# Reading a binding site round by round: an antibody against a death-on-curing family toxin

One aspartate, on a helix near the start of the target's chain, stands out at this site: two basic side chains and an aromatic ring of the antibody all meet there. The target is a type II toxin-antitoxin system death-on-curing family toxin from Actinomycetes, and the sequence shown may be one domain of it. The binder is an antibody Fv, a heavy and a light variable domain.

Target sequence: MVDYLDREDALTAVEAVLGRPPEIRDHGVLEAALHRPQAQWYGQDIYPDLDTKAAALLLALVGNGPLVEGSKRMGWIATRLFYVLNGRDLRMPHDEVRSLVTRIAAGEEDDVAVVAATLRRYVDAV

Starting binder: VH: QVQLKQSGAELMKPGASVKISCKATGYTYKFYRMEWVKQRPGHGLEWIGEIFTRTGRTNYNEKFKGKATLTADTSSNTAYMQLSSLTSEDSAVYYCARRDFIFPPFGPPKINFFWGQGTSVTVSS VL: DIQLTQSPASLSASVGETVTITCRASGNIYDDLAWYQQKQGKSPQLLVYNADKLEDGVPSRFSGSGSGTQYSLKINSLQPEDFGNYYCQHLYNGSATFGGGTKLELK

A model of the two together, with the target as the first chain:
């Protein structure tokens, strides 16, 4: 069974990093992004594994920008939290994280399968 | 300011079970792991296992599987460790330790660590 | 799983000396390493986290360094209160271990 983030989870995790509550630009965009990993079609998950669910979450949070500022940071924090809730650990080099989230924010990366493959390389790296 | 308060010392007979509590007071962040650590007199620190209280997921040192059972009650901010089938080798001080799981952003994270005061368990025949 | 080899097991030093304790991991632990001081009869106290971040209230004579599999705790200009036991610990999702400890004694 997969554990998913709700709004309180995402905002609490971001606040812990920022030291203050984030300012939300669009509450509907935030809710839709957090729900996207659970999306189903005819009772089947659109995102069938943990990595594609994580990619969908990251793409939605970073790409749609639900905060006034810090949506790239929130997107990454929430994606790490999603893996931790599900017993995994995502560890990616800082320069690769920055490159990935910047491309997503600019609309230059929007492919769930490509993002999932990138994330998969760094899950539970020991 | 978070403090961890553990339950008091226990004098136990071989074969019995004991349950140690660890209660957090003060401001509470919900994404944390509660770790449990054993220290026998004159020995180093030995990791028993952890519980991630948001989900209830546990991980155990293989040595302690079947010996220790970790649980948590998030409504009371209390974690528990049960030790079963006690022997003299279980006589030790047991610590709870909490690491708030603050996810690394693009820059360095802030980490909060807290330790309980320890609970002495003595098993005598 | 990851094993930590801490050295030396014991160390004698004088007040004012600089000492270094090392911790070697059997695999990459991505800077998830903490250093603790433990005085007799007390809980361990955090000195350093994330390999090189000094905990609030810890004197600046303590410093951590390292990456990958090799980590060190350095104590500049030892003070009388610095004698005691030191442990490294890695904290990884799903498991954690402690080093064997270092007893730092007054020469």
């Amino acid at each position: 069974m997969v554990d998913y983030l709700d709004r309180e989870d995402a905002l609490t995790a971001v606040e812990a990093v920022l030291g203050r509550p984030p300012e939300i630009r669009d509450h509907g965009v935030l809710e839709a992004a957090l729900h996207r990993p659970q999306a189903q079609w005819y009772g089947q998950d659109i995102y069938p594994d943990l990595d594609t669910k994580a990619a969908a979450l990251l793409l939605a949070l970073v790409g749609n920008g639900p905060l006034v500022e810090g949506s790239k940071r929130m997107g990454w924090i929430a994606t790490r939290l999603f893996y931790v809730l599900n017993g995994r650990d995502l560890r990616m080099p800082h320069d690769e994280v920055r490159s990935l989230v910047t491309r997503i924010a600019a609309g230059e990366e929007d492919d769930v399968a490509v993002v999932a493959a990138t994330l998969r390389r760094y899950v539970d790296a020991v | 300011q978070v403090q961890l308060k553990q339950s008091g010392a226990e004098l136990m007979k071989p074969g019995a079970s004991v349950k140690i509590s660890c209660k957090a007071t003060g401001y509470t962040y919900k994404f944390y792991r509660m770790e449990w650590v054993k220290q026998r007199p004159g020995h180093g620190l030995e990791w028993i296992g952890e519980i991630f209280t948001r989900t209830g997921r546990t991980n155990y040192n293989e040595k302690f599987k079947g010996k220790a059972t970790l649980t948590a009650d998030t409504s009371s901010n209390t974690a528990y460790m049960q030790l079963s089938s006690l022997t003299s080798e279980d006589s030790a001080v047991y610590y709870c330790a909490r690491r708030d799981f603050i996810f690394p952003p693009f820059g360095p994270p802030k980490i909060n660590f807290f330790w309980g005061q320890g609970t002495s368990v003595t098993v005598s025949s | 799983d990851i094993q930590l080899t801490q050295s030396p097991a014991s160390l004698s030093a004088s007040v004012g000396e600089t000492v270094t304790i090392t911790c070697r991991a059997s695999g990459n632990i991505y800077d998830d390493l903490a250093w603790y001081q433990q005085k007799q009869g007390k809980s361990p106290q955090l000195l350093v986290y994330n390999a090189d971040k000094l905990e609030d209230g810890v004197p600046s004579r303590f410093s951590g360094s390292g990456s990958g599999t090799q980590y060190s705790l350095k104590i500049n200009s030892l003070q009388p209160e610095d004698f005691g036991n030191y442990y490294c610990q890695h904290l990884y999702n799903g498991s954690a271990t402690f080093g064997g400890g270092t007893k730092l004694e007054l020469k």

That aspartate is D9. Binder residues carry the prefix H: or L: for heavy or light chain; residues without a prefix belong to the target. Numbers run sequentially along each chain as shown, not by an antibody numbering scheme.

In the starting model, H:K30 and H:R54 form salt bridges with D9, and H:F31 packs against it. D3, D6 and E8 add further negative charge nearby. Beside this acidic edge lies a greasy surface that includes A13, A16, L81, V84 and L85, and V97 and V101 form another hydrophobic spot. The heavy chain makes most of the contacts, while the light chain touches D89, R91, D124 and V126.

Structures and binding outcomes alike are computational estimates, the outcomes coming from predicted interfaces; nothing here has been measured. Each round tests one or more substitutions on the parent, meaning the best design so far. Try to guess each answer before reading it.

## Round 1: H:F103T

Q: I'm tempted to drop H:F103T, in CDR-H3, from the panel. Would that mean missing a better binder?

A: No, drop it; predicted binding falls a long way, and the parent stays as it was. In the parent, H:F103 packs on R80, L81 and V84. With threonine the model finds no placement it can trust, so there are no new contacts to compare. A likely reason is that threonine is smaller and more polar than phenylalanine, and so a poorer partner for L81 and V84.

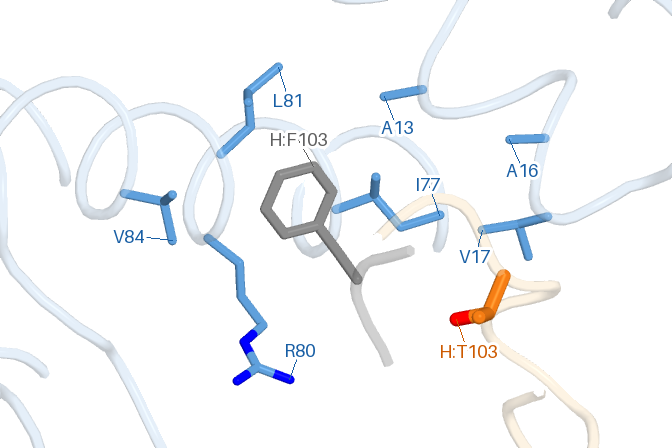
Close-up of H:F103T laid onto the earlier design's pose, with the old side chain gray, the new one orange, and target residues A13, A16, V17, I77, R80, L81 and V84 blue. Each close-up shows one of several predicted models, with close polar atoms joined by dashes; a bond that most other predictions lack is treated as absent in the text.

## Round 2: H:F31H

Q: I was wondering whether you might tell me if the H:F31H change, in CDR-H1, makes this binder a weaker binder of the target.

A: Yes, a much weaker one by prediction, so the parent is kept. H:F31 packs on D9, T12, A13 and L81, spanning the acidic edge and the greasy surface. The histidine version has no reliable modelled pose. Histidine is aromatic too, but more polar, which probably suits A13 and L81 less well.

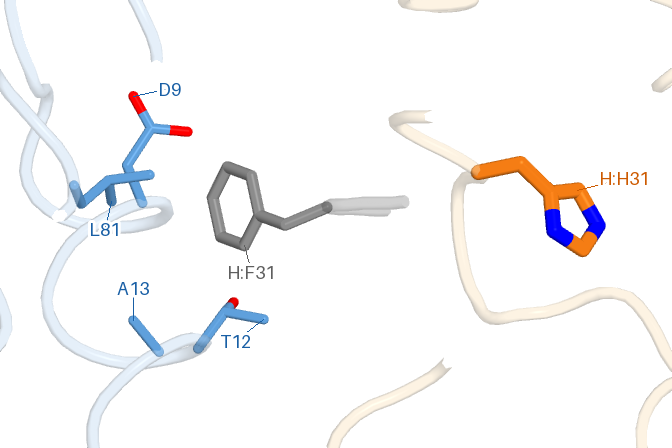
Close-up of H:F31H laid onto the earlier design's pose, with target residues D9, T12, A13 and L81.

## Round 3: H:T55R

Q: Comment on whether H:T55R, in CDR-H2, favours or disfavours binding to the target.

A: It strongly disfavours binding in the prediction, and the parent is unchanged. H:T55 packs on D3 and L85. Arginine's positive charge might look attractive beside D3, yet the model does not settle on a dependable arrangement. Arginine is far larger than threonine, so lack of room is a plausible explanation, though no contacts are available to confirm it.

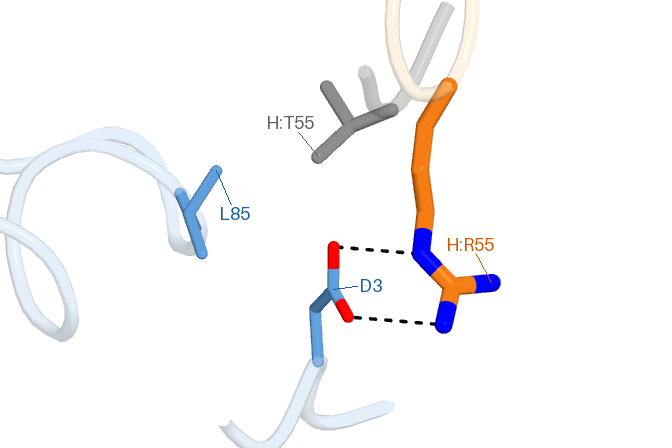
Close-up of H:T55R, with target residues D3 and L85.

## Round 4: H:R54K, H:I102L and H:F106L

Q: I'm tempted to drop the combination of H:R54K, in CDR-H2, with H:I102L and H:F106L, both in CDR-H3, from the panel. Would that mean missing a better binder?

A: No, drop it; the trio is predicted to bind far worse, and the parent carries on. Before the change, H:R54 forms a salt bridge with D9 and packs on L85, H:I102 only brushes V17, and H:F106 packs on V97 and V101. Afterwards none of the three has a trustworthy placement. Lysine keeps the positive charge and leucine stays hydrophobic, so the substitutions look mild on paper. Because they arrive together, the loss cannot be pinned on any one of them.

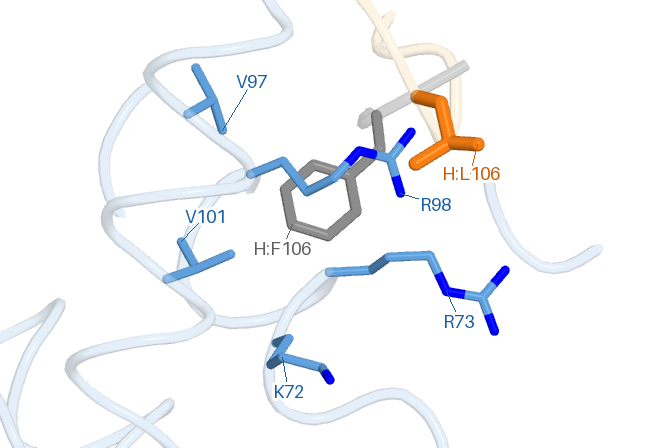
Close-up of H:F106L, with target residues K72, R73, V97, R98 and V101.

## Round 5: H:F101I

Q: I was wondering whether you might tell me if the H:F101I change, in CDR-H3, makes this binder a weaker binder of the target.

A: Not weaker; stronger, in fact, by prediction. H:F101I is carried forward into a new parent. The contacts do not explain why: H:F101 packs on V84, whereas H:I101 holds no steady contact with the target. The safest reading is that the phenylalanine's contact with V84 is dispensable.

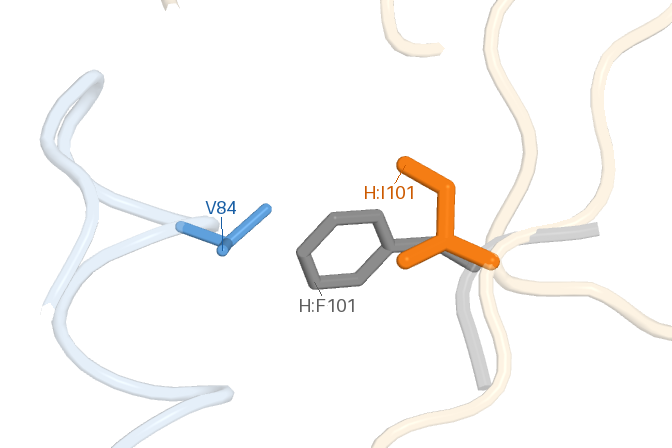
Close-up of H:F101I, with target residue V84.

## Round 6: H:F103Y

Q: Comment on whether H:F103Y, in CDR-H3, favours or disfavours binding to the target.

A: It disfavours binding, and by a large predicted margin, so the parent stays. H:Y103 still packs on R80 and V84 but loses L81. Elsewhere, L:D32 is no longer close to the like-charged D89, which by itself should do no harm. Tyrosine keeps the aromatic ring and adds a hydroxyl, so the added polarity may be what this mostly hydrophobic spot tolerates badly. That would also fit the threonine result here.

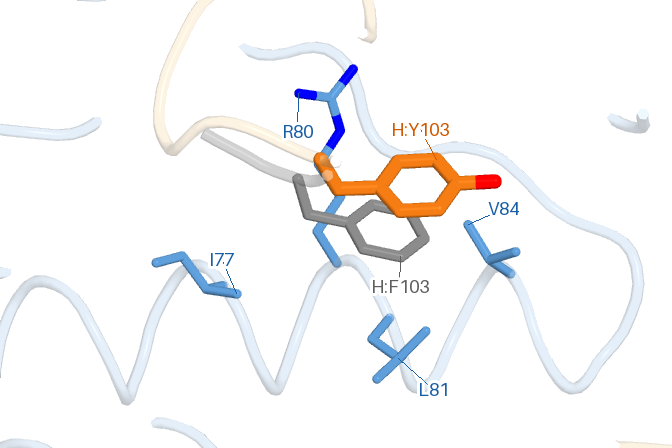
Close-up of H:F103Y, with target residues I77, R80, L81 and V84.

## Round 7: H:F52L

Q: I'm tempted to drop H:F52L, in CDR-H2, from the panel. Would that mean missing a better binder?

A: Yes, keep it; it is predicted to bind better and becomes part of the parent. Both the old phenylalanine and the new leucine pack on V84 and L85. Around them, H:F31 gains L85 and gives up A13, while H:R57 loses a hydrogen bond to N86. Leucine is smaller but still hydrophobic, so it may satisfy the same two neighbours while letting H:F31 reach L85.

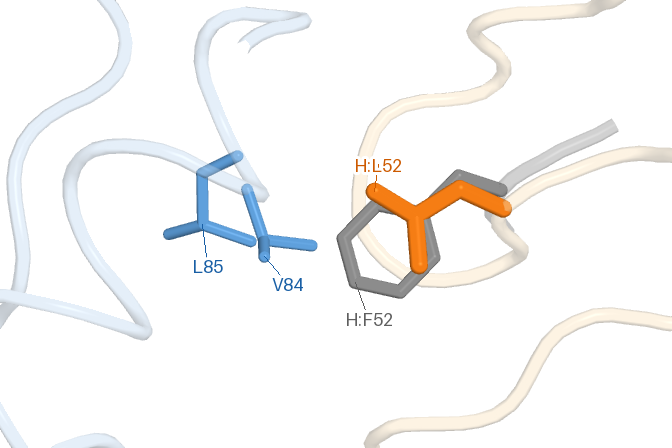
Close-up of H:F52L, with target residues V84 and L85.

## Round 8: H:Y29V

Q: I was wondering whether you might tell me if the H:Y29V change, in CDR-H1, makes this binder a weaker binder of the target.

A: Yes, a far weaker binder in the prediction, and the parent is retained. H:Y29 packs on T12 and A16. With valine, no believable pose emerges. Valine is hydrophobic but much smaller and not aromatic, so it probably covers too little of this helical surface.

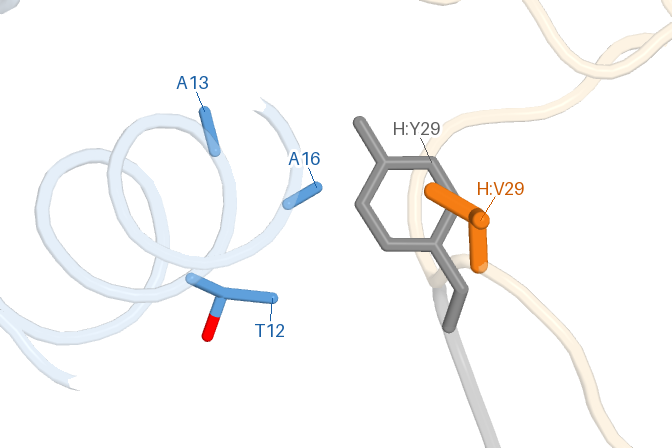
Close-up of H:Y29V, with target residues T12, A13 and A16.

## Round 9: H:K30R, H:T55N and H:I101L

Q: Comment on whether H:K30R, in CDR-H1, H:T55N, in CDR-H2, and H:I101L, in CDR-H3, together favour or disfavour binding to the target.

A: Together they favour binding, by prediction, and all three enter the parent. H:K30 bridges to E8 and D9; H:R30 bridges to D6 and D9 and packs on E8 and D9. H:T55 only packs, on D3 and L85, whereas H:N55 hydrogen-bonds to D3 and to the backbone of L85 while still packing on L85. H:L101 makes just slight contact with L81 and V84. Nearby, H:F31 gains L5 but loses T12, H:Y29 gains A13, and H:R57 gains G87 but loses a hydrogen bond to the backbone of M1. The new polar contacts suit an acidic edge, but the gain belongs to the set, not to any single member.

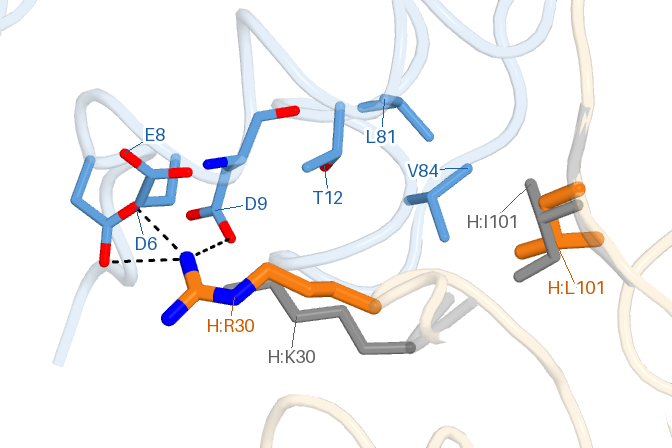
Close-up of H:K30R and H:I101L, with target residues D6, E8, D9, T12, L81 and V84.

## Round 10: H:F106Y

Q: I'm tempted to drop H:F106Y, in CDR-H3, from the panel. Would that mean missing a better binder?

A: No, it is predicted to bind about the same, so the parent is left alone. H:F106 now packs on R73, V97, R98 and V101; tyrosine keeps all of these but R73. The ring is preserved, and the extra hydroxyl seems to cost little here.

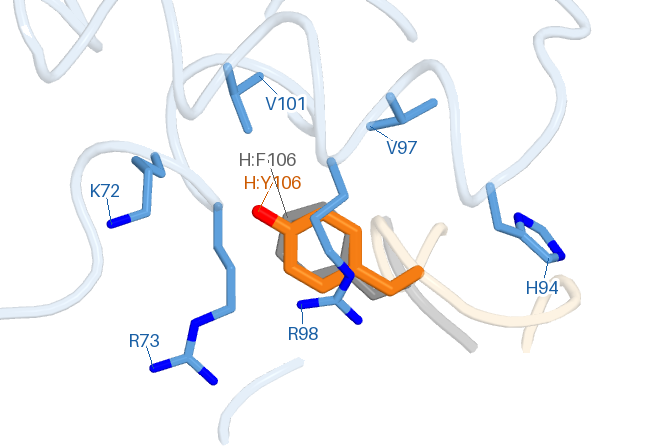
Close-up of H:F106Y, with target residues K72, R73, H94, V97, R98 and V101.

## Round 11: H:R57Y

Q: I was wondering whether you might tell me if the H:R57Y change, in CDR-H2, makes this binder a weaker binder of the target.

A: Yes, a weaker binder by prediction, and the parent holds. H:R57 hydrogen-bonds to the backbone of L85 and packs on N86 and G87. H:Y57 keeps only the packing on G87. The lost hydrogen bond is a likely part of the cost.

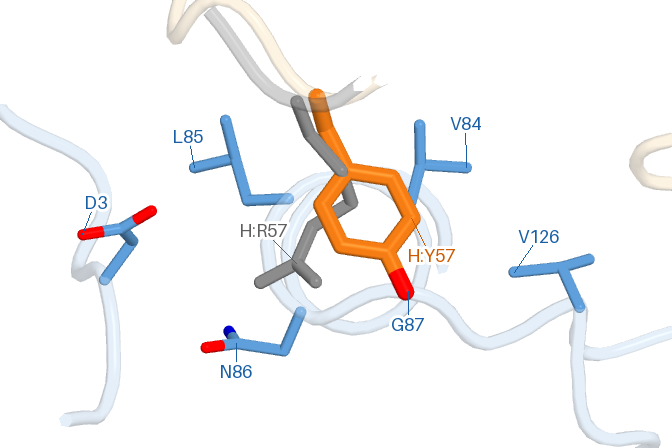
Close-up of H:R57Y, with target residues D3, V84, L85, N86, G87 and V126.

## Round 12: H:R30E

Q: Comment on whether H:R30E, in CDR-H1, favours or disfavours binding to the target.

A: It disfavours binding heavily in the prediction, and the parent keeps its arginine. H:R30 bridges to D6 and D9 and packs on E8 and D9. Glutamate leaves the model without a convincing pose. Placing a negative charge among three acidic residues should cause repulsion, which probably accounts for the drop.

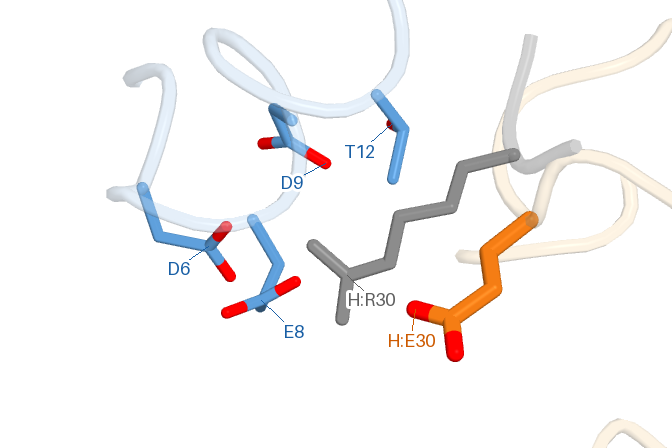
Close-up of H:R30E laid onto the earlier design's pose, with target residues D6, E8, D9 and T12.

## Round 13: H:F106G

Q: I'm tempted to drop H:F106G, in CDR-H3, from the panel. Would that mean missing a better binder?

A: No, drop it; predicted binding declines, and the parent stands. Packing on R73, V97, R98 and V101 gives way to a faint touch on H94. Farther off, H:R30 no longer packs on D9, and H:F31 trades L5 and L85 for A13. Glycine has no side chain to cover the hydrophobic spot, which is the simplest explanation.

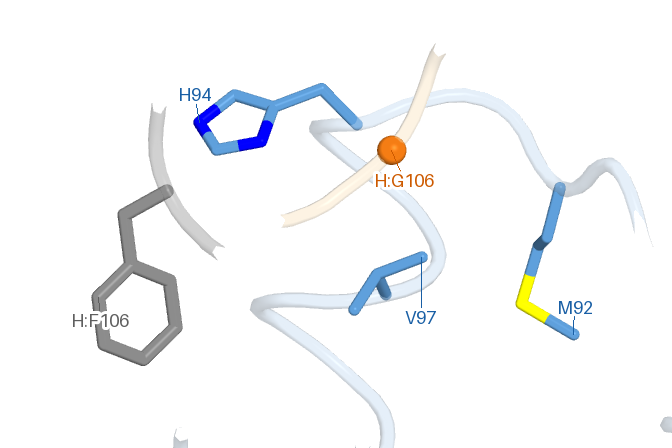
Close-up of H:F106G with the old binder laid onto the new pose, showing target residues M92, H94 and V97.

## Round 14: H:R33V, H:F103D and H:P104L

Q: I was wondering whether you might tell me if H:R33V, in CDR-H1, combined with H:F103D and H:P104L, both in CDR-H3, makes this binder a weaker binder of the target.

A: Yes, a much weaker binder by prediction, and the parent is unchanged. H:D103 gains a salt bridge with R80 and still packs on it, but loses L81 and V84. H:L104 packs on V17, which the proline only grazed, while H:V33 has no steady contact in place of a glancing one with V84. H:I102 loses V17, and H:P105 loses both R73 and its backbone hydrogen bond to H94. A charged side chain probably suits L81 and V84 poorly, though the three substitutions cannot be separated.

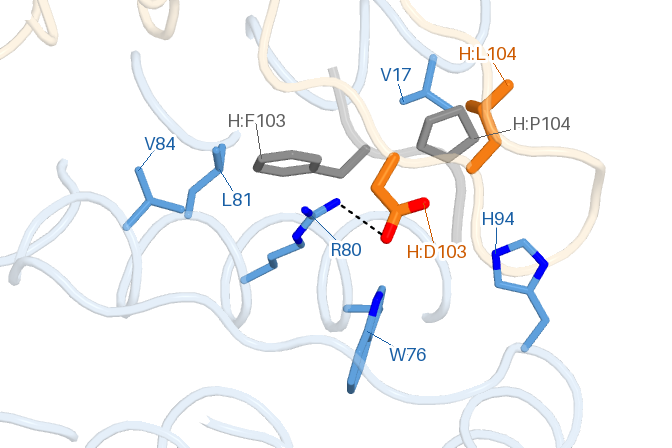
Close-up of H:F103D and H:P104L, with target residues V17, W76, R80, L81, V84 and H94.

## The final design

The best design is the parent from round 9. It carries H:K30R, H:F52L, H:T55N and H:F101L, and it is predicted to bind far better than the start.

Final binder: VH: QVQLKQSGAELMKPGASVKISCKATGYTYRFYRMEWVKQRPGHGLEWIGEILTRNGRTNYNEKFKGKATLTADTSSNTAYMQLSSLTSEDSAVYYCARRDLIFPPFGPPKINFFWGQGTSVTVSS VL: DIQLTQSPASLSASVGETVTITCRASGNIYDDLAWYQQKQGKSPQLLVYNADKLEDGVPSRFSGSGSGTQYSLKINSLQPEDFGNYYCQHLYNGSATFGGGTKLELK

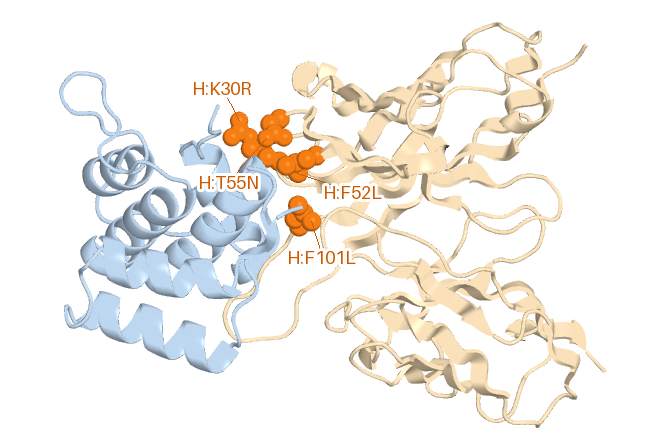
The whole final complex, with the target pale blue, the binder pale orange, and the side chains that differ from the start as orange spheres.

## What this target wants from a binder

The predictions favor positive charge facing the acidic edge. H:R30 meets D6 and D9, and reversing its charge is heavily penalised. H:R54 also bridges to D9, but its only test came within a trio, so its own importance remains open. H:R57 earns its place over tyrosine, with a hydrogen bond to the backbone of L85. At H:55, a modest polar side chain appears to fit: asparagine arrived in a winning set, while arginine alone fared far worse.

The greasy surface calls for hydrophobic side chains of the right shape. H:103 is the strictest position, since threonine and tyrosine each fail there and aspartate fails in company; phenylalanine is the one to keep. H:F31 and H:Y29 also look worth preserving against histidine and valine respectively. H:52 accepts leucine in place of phenylalanine, with a predicted gain. H:106 wants an aromatic ring, phenylalanine or tyrosine, and glycine is worse; leucine was tried only in a losing trio. H:101 need not be aromatic, although its contacts do not show why.

What to avoid, then, is negative charge near D6, E8 and D9, added polarity at H:103, and loss of bulk at H:29 or H:106. The light chain's modelled contacts, L:D32 with R91, L:Y92 with R91 and D124, and L:N93 with A125 and V126, were never varied, so their worth is still an open question.